The target is a stress-response A/B barrel domain-containing protein: MIKHIVMWKLKEQAEGADRATNAREMKRRLDECATVVPGILTFEVTLAQPDLEATYDVVLYSEFADRAALEGYIKHPTHQAVVPFIGAIREGRQCMDYEV

The starting nanobody, numbered sequentially rather than by an antibody scheme: QVQLQESGGGLVQAGGSLRLSCTTSGRTSSIRAGSWFRQAPGEEREFVGAISRNEDSTYYADSVKGRFTISRDNAKNTFYLQMNSLKTEDTAVYYCAATVARPSEYTYSLRAYWGQGTQVTVSS

All structures and effects on binding here are computational predictions, and none has been measured.

## Variant 1: Tyr106→Trp/Ser109→His

One would expect Tyr106→Trp/Ser109→His, both in CDR3, to weaken binding relative to the starting design. Trp106 keeps tyrosine's backbone hydrogen bond to target Leu47 and its contact with Gln49 and Pro50. His109 still hydrogen-bonds to target Glu44 but fits less closely, and binder Ala112 loses its packing against target Leu41. Either larger side chain could be responsible.

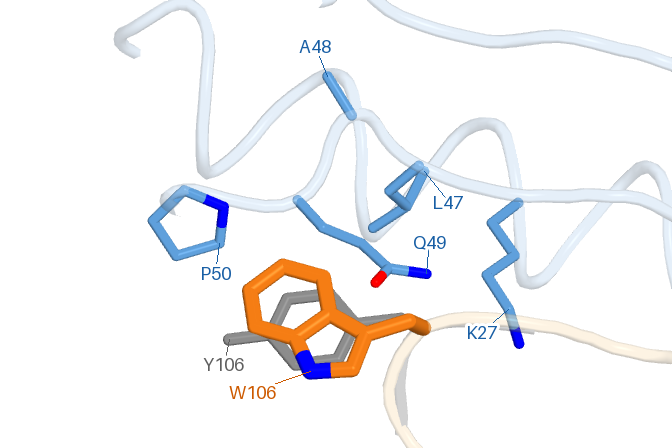
Tyr106→Trp, with the old side chain gray, the new one orange, and target residues including Leu47, Gln49 and Pro50 blue. Here and below, any dashes link polar atoms that lie close in one sampled model; the discussion ignores those that don't recur across predictions.

## Variant 2: Arg111→Tyr

Applied to the starting design, Arg111→Tyr is predicted to strongly disfavor binding. This CDR3 arginine only grazes target Leu41 and Thr42, yet with tyrosine the nanobody cannot be placed reliably. Such light contacts don't explain so large a loss.

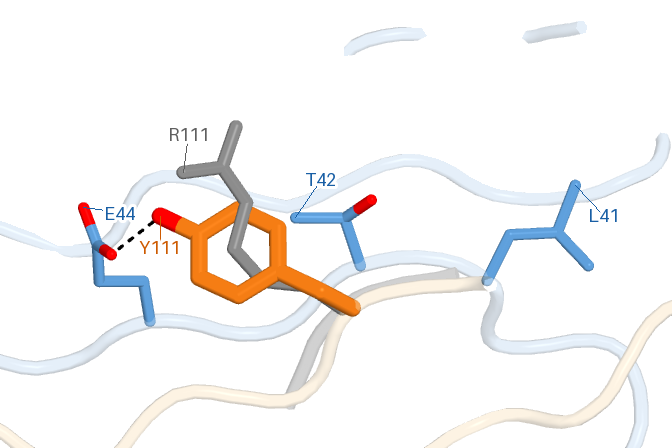
Arg111→Tyr beside target Leu41, Thr42 and Glu44.

## Variant 3: Thr99→Leu

As a result of Thr99→Leu, predicted affinity rises sharply, making this the best design so far. Both side chains meet target Leu41 from CDR3, but leucine's longer, nonpolar shape probably suits that hydrophobic partner better. Binder Phe47 also gains contact with Leu41, and binder Tyr59 with target Pro38 and Gly39, while binder Ala112 gives up its backbone bond and packing with Leu41.

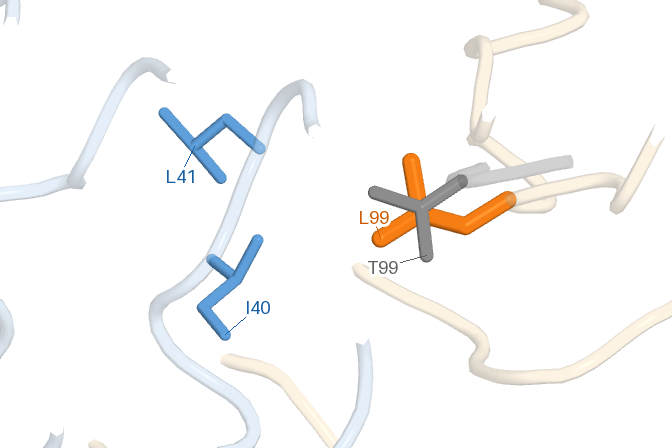
Thr99→Leu with target Ile40 and Leu41.

## Variant 4: Thr107→Trp

The computed effect of Thr107→Trp on binding is severely detrimental. In the best design so far, this CDR3 threonine hydrogen-bonds to target Thr46 and rests against Glu44. Tryptophan leaves no credible docked arrangement, plausibly because it removes the hydroxyl and crowds the target's strand.

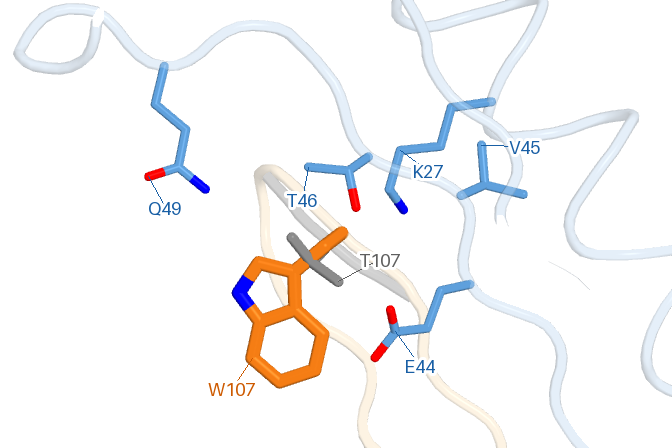
Thr107→Trp near target Glu44, Val45 and Thr46.

## Variant 5: Pro103→Arg

One would expect the Pro103→Arg variant to bind more tightly than the best design so far, and the edit is kept. Proline has no lasting target contact, whereas arginine reaches from CDR3 to form a salt bridge with target Asp31. That attraction apparently outweighs having the target's positive Lys27 nearby.

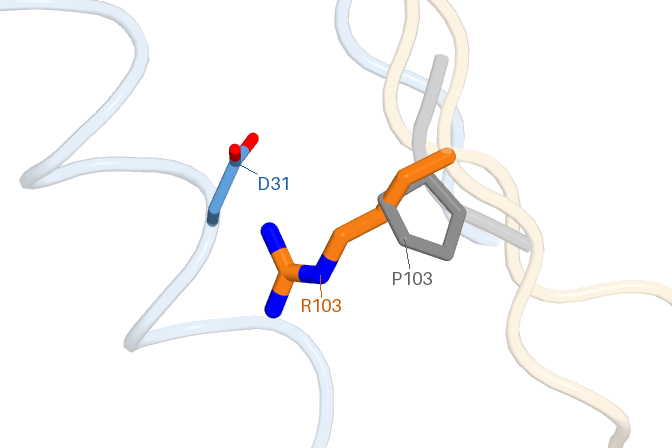
Pro103→Arg with target Asp31.

## Variant 6: Glu55→Asp

Applied to the best design so far, Glu55→Asp is modelled as binding-neutral and is not kept. The CDR2 side chain gets shorter with the same charge, and neither version steadily engages the target.

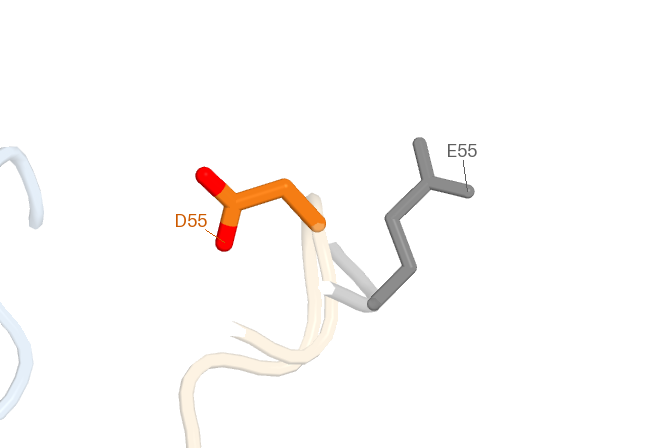
Glu55→Asp, with no target residue close enough to draw.

## Variant 7: Ala33→Gly/Ser52→Asn

With Ala33→Gly/Ser52→Asn, predicted affinity is gained, and both edits carry forward. In CDR2, Ser52 only brushes target Pro38, while Asn52 settles against it and hydrogen-bonds to the backbone of target Thr35. Position 33, in CDR1, has no steady contact either way. The amide is the visible explanation, but glycine could contribute through loop shape, and neither edit is tested alone.

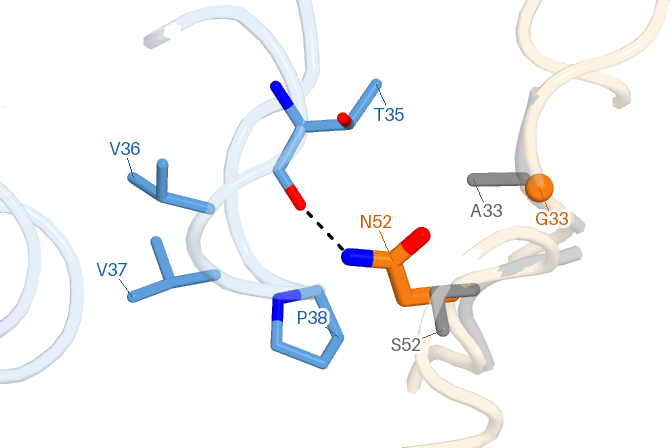
Ser52→Asn and Ala33→Gly with target Thr35 through Pro38.

## Variant 8: Tyr106→Gly/Thr107→Ile

The predicted effect of Tyr106→Gly/Thr107→Ile is highly unfavorable, and no dependable complex emerges. Glycine removes the ring that lay against target Gln49 and Pro50 and may loosen CDR3. Isoleucine keeps threonine's branching but lacks the hydroxyl that bonded to target Thr46. Either loss could matter.

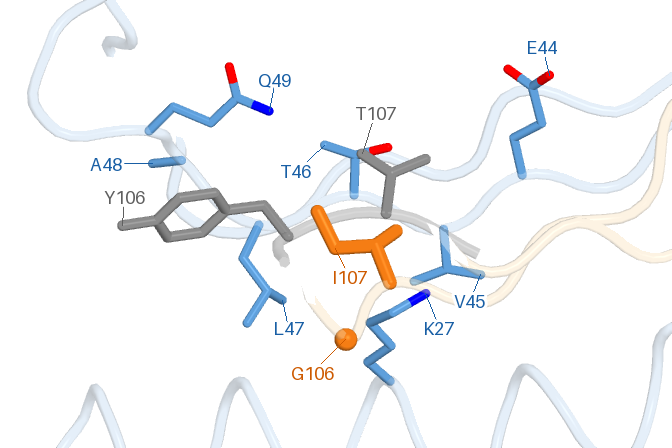
Thr107→Ile and Tyr106→Gly along target Glu44 through Gln49.

## Variant 9: Asn52→Phe

One would expect the Asn52→Phe variant to bind more weakly than the best design so far. The ring spreads over target Thr35, Val36, Val37 and Pro38, but cannot make asparagine's hydrogen bond to the Thr35 backbone. This loop seems to reward a well-placed polar group over broader nonpolar coverage.

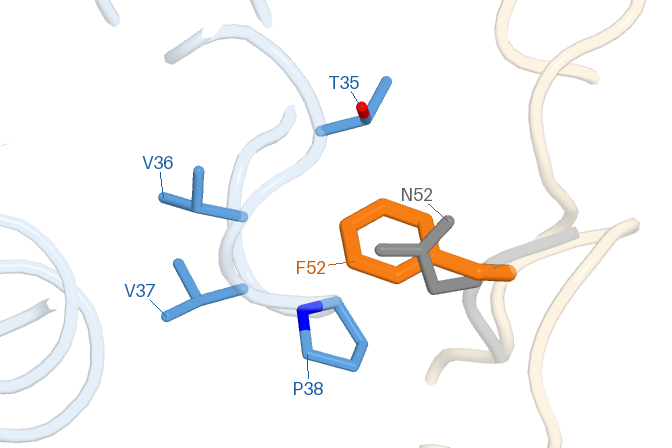
Asn52→Phe beside target Thr35, Val36, Val37 and Pro38.

## Variant 10: Arg32→Thr/Tyr108→Val

Applied to the best design so far, Arg32→Thr/Tyr108→Val strongly disfavors modelled binding. Position 32 in CDR1 still touches target Thr35. In CDR3, Val108 keeps the backbone bond to target Val45 and contact with Asp31, but trades Ala34 for Lys27. Despite some new packing elsewhere, binder Asn52 loses its hold on target Thr35 and Pro38, and binder Tyr59 its hydrogen bond to target Asp66, suggesting a shift across the interface.

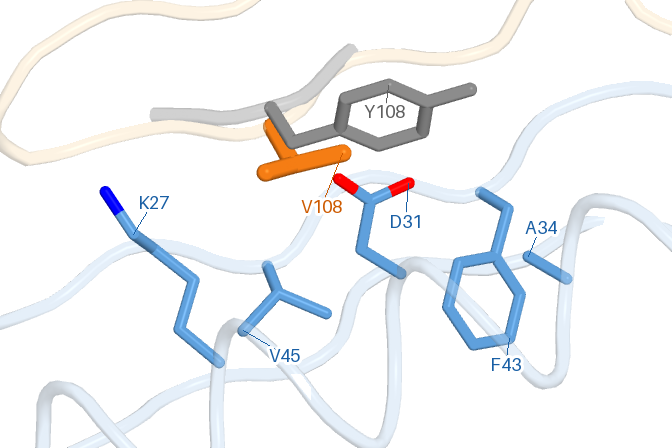
Tyr108→Val among target Lys27, Asp31, Ala34 and Val45.

## Variant 11: Ser57→Val/Tyr108→Gly

As a result of Ser57→Val/Tyr108→Gly, much predicted affinity is lost. Val57 in CDR2 meets target Pro38 as serine did. Gly108 retains the backbone bond to target Val45 but has no side chain to cover Asp31 and Ala34. Binder Asn52 again disengages, and binder Leu110 loses packing with target Phe43. The missing ring is the likelier cause, though it isn't isolated.

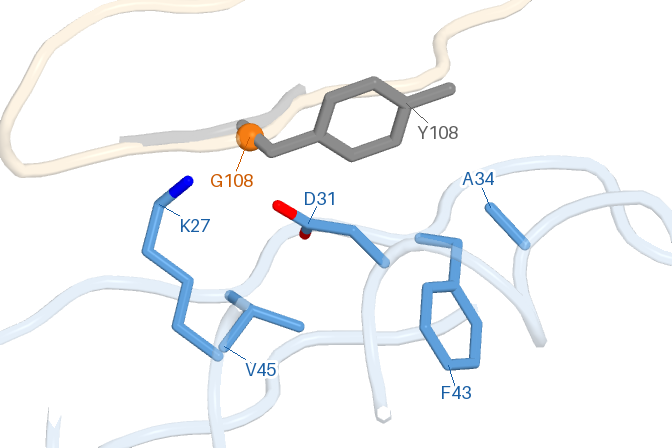
Tyr108→Gly with target Asp31, Ala34, Phe43 and Val45.

## Variant 12: Glu55→Asp

The computed effect of Glu55→Asp, now alongside Gly33 and Asn52, is again neutral. Neither acid finds a steady target partner, and Glu55 stays.

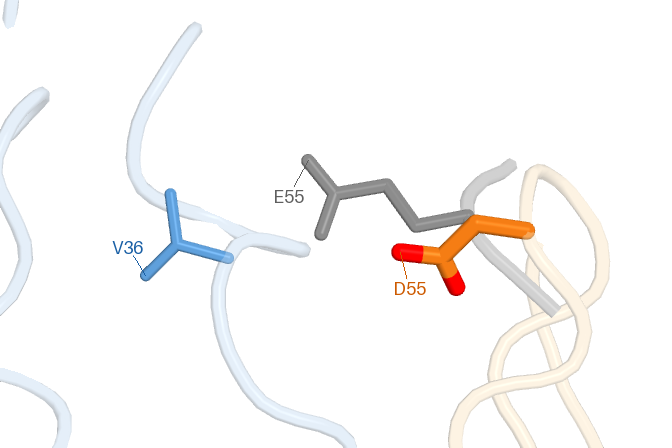
Glu55→Asp with target Val36.

## Variant 13: Arg53→Trp

One would expect the Arg53→Trp variant to bind about as tightly as the best design so far. Replacing a charge with a large aromatic ring is drastic, but neither CDR2 residue holds a target contact, which probably explains the tolerance. Arg53 stays.

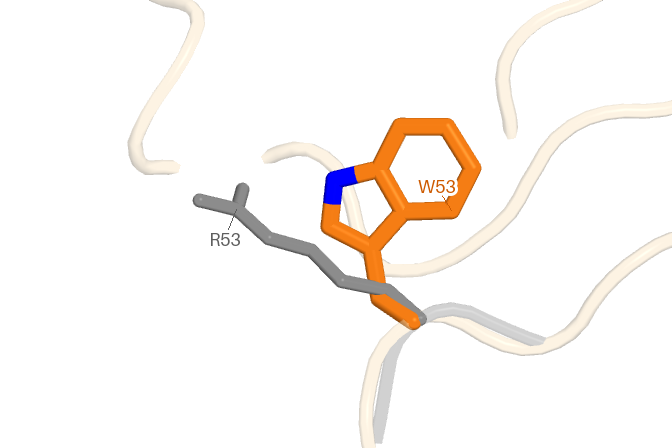
Arg53→Trp, with no target residue within drawing distance.

## Variant 14: Thr107→Ser

Applied to the best design so far, Thr107→Ser is predicted to disfavor binding. Serine preserves the hydrogen bond and contact with target Thr46 but no longer leans on Glu44. Threonine's methyl group therefore seems useful, either for packing or for favoring an extended backbone.

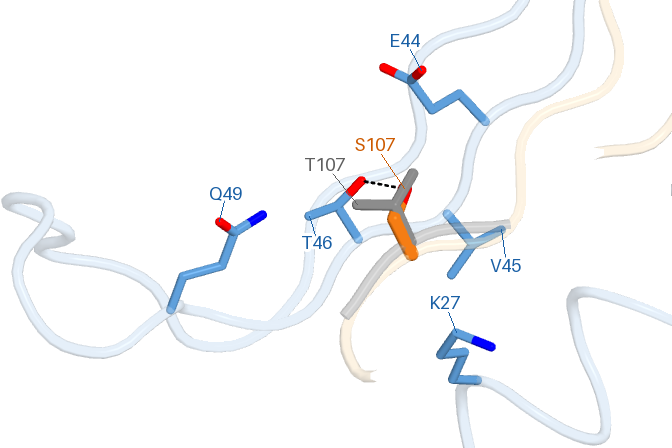
Thr107→Ser opposite target Glu44, Val45 and Thr46.

## Variant 15: Ala50→Leu/Ser109→Glu

With Ala50→Leu/Ser109→Glu, computed affinity falls steeply. Ala50 in CDR2 sits against target Pro38, whereas leucine merely skims Gly39. Glu109 replaces a hydrogen bond to target Glu44 with a neighboring negative charge. Binder Ala112 regains its backbone bond to target Leu41, but binder Asn52, Tyr59 and Leu99 all lose packing. Repulsion and poor fit may both contribute.

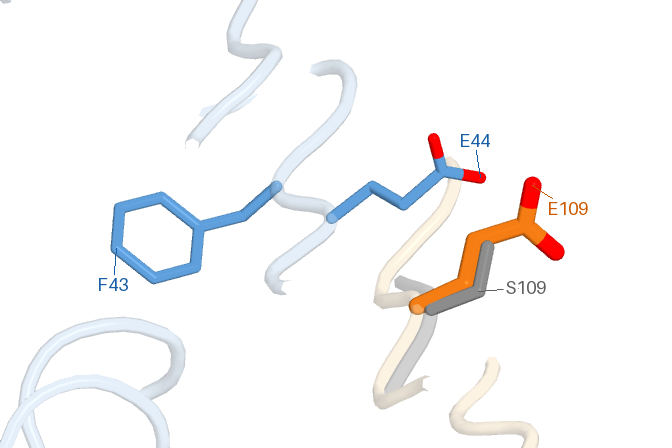
Ser109→Glu beside target Phe43 and Glu44.

## Variant 16: Tyr108→Arg/Ser109→Val

The modelled effect of Tyr108→Arg/Ser109→Val is strongly detrimental. Arg108 keeps the backbone bond to target Val45 and forms a salt bridge with Asp31, but leaves Ala34 and approaches the positive Lys27. Val109 touches target Glu44 without serine's hydrogen bond. New backbone-mediated bonds from binder Glu105 to target Lys27 and binder Ala112 to target Leu41 apparently cannot compensate.

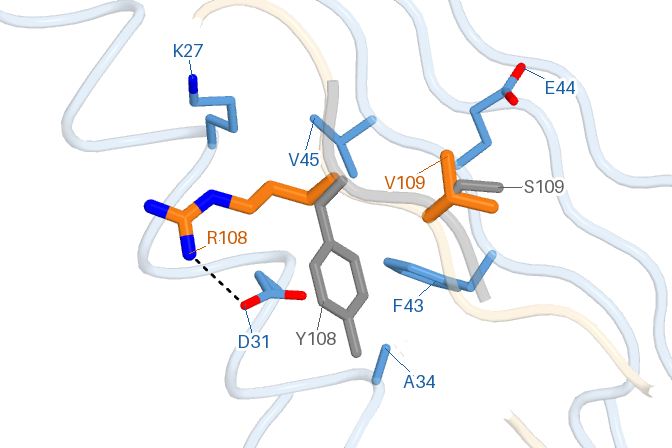
Tyr108→Arg and Ser109→Val with target Lys27, Asp31, Ala34 and Glu44.

## Variant 17: Arg32→Tyr

One would expect Arg32→Tyr to weaken binding relative to the best design so far. Both residues lie against target Thr35, so the local contacts don't explain the drop. Binder Leu110 loses packing with target Phe43, which may indicate an indirect effect.

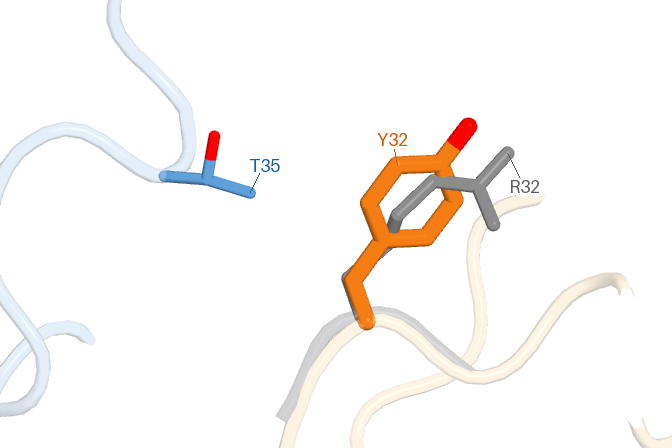
Arg32→Tyr next to target Thr35.

## Variant 18: Leu99→Ile/Tyr106→Phe

Applied to the best design so far, Leu99→Ile/Tyr106→Phe is predicted to disfavor binding heavily. Phe106 reproduces tyrosine's contacts with target Leu47, Gln49 and Pro50. Ile99, branching nearer the backbone than leucine, only just reaches target Ile40 and Leu41. That points toward shape at binder position 99, although the lost tyrosine hydroxyl cannot be excluded.

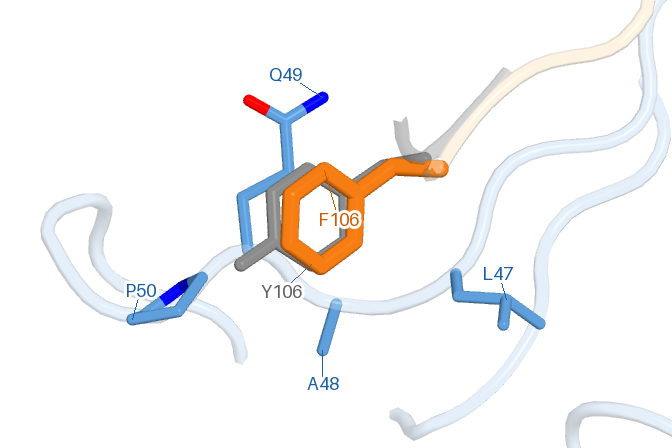
Tyr106→Phe with target Leu47 through Pro50.

## Variant 19: Tyr59→Arg

As a result of Tyr59→Arg, predicted affinity is essentially neither gained nor lost, so Tyr59 stays. Both CDR2 residues contact target Pro38 and Ala69. Arginine exchanges tyrosine's packing and hydrogen bond with target Asp66 for a salt bridge and adds a bond to the Pro38 backbone, while binder Ala112 bonds to target Leu41 again. The trade appears roughly even.

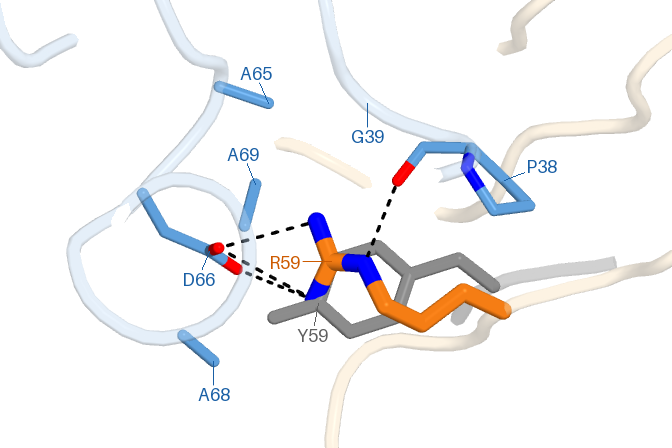
Tyr59→Arg near target Pro38, Asp66 and Ala69.

## What this target wants

The overall best design carries Ala33→Gly/Ser52→Asn/Thr99→Leu/Pro103→Arg. It has a confidently modelled interface and is predicted to bind far better than the start.

Its sequence: QVQLQESGGGLVQAGGSLRLSCTTSGRTSSIRGGSWFRQAPGEEREFVGAINRNEDSTYYADSVKGRFTISRDNAKNTFYLQMNSLKTEDTAVYYCAALVARRSEYTYSLRAYWGQGTQVTVSS

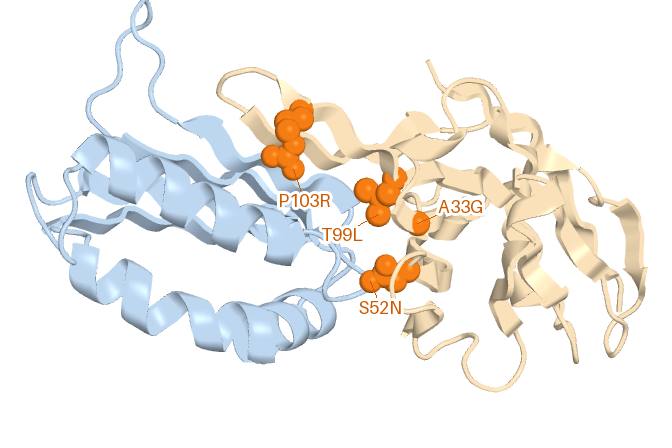
The final complex, with the target pale blue, the binder pale orange and side chains that differ from the start as orange spheres.

The predictions favor a CDR3 that pairs with the target's strand, using the backbones of binder Tyr106, Tyr108 and Leu110 against target Leu47, Val45 and Phe43. Threonine suits binder position 107, offering both a hydroxyl and compact packing. The tyrosines at 106 and 108 and the small polar Ser109 facing target Glu44 also look worth keeping, though that evidence comes from paired edits.

Around that core, the predictions favor leucine at 99 against target Leu41, arginine at 103 reaching target Asp31, and asparagine at 52 bonding to the target Thr35 backbone, with Gly33 alongside. Framework Phe37 and Phe47 cover target Leu41 and Ala65. Binder position 59 accepts tyrosine or arginine, while 53 and 55 tolerate the edits tried.

The predictions argue against tryptophan at binder position 107 and the aromatic replacements tried at 32, 52 and 111. Less certainly, they discourage an acid at 109, bulk at 50 and isoleucine at 99. Added contacts alone are a poor guide, since a broader surface or a new salt bridge can accompany weaker predicted binding when an existing hydrogen bond or close fit is lost.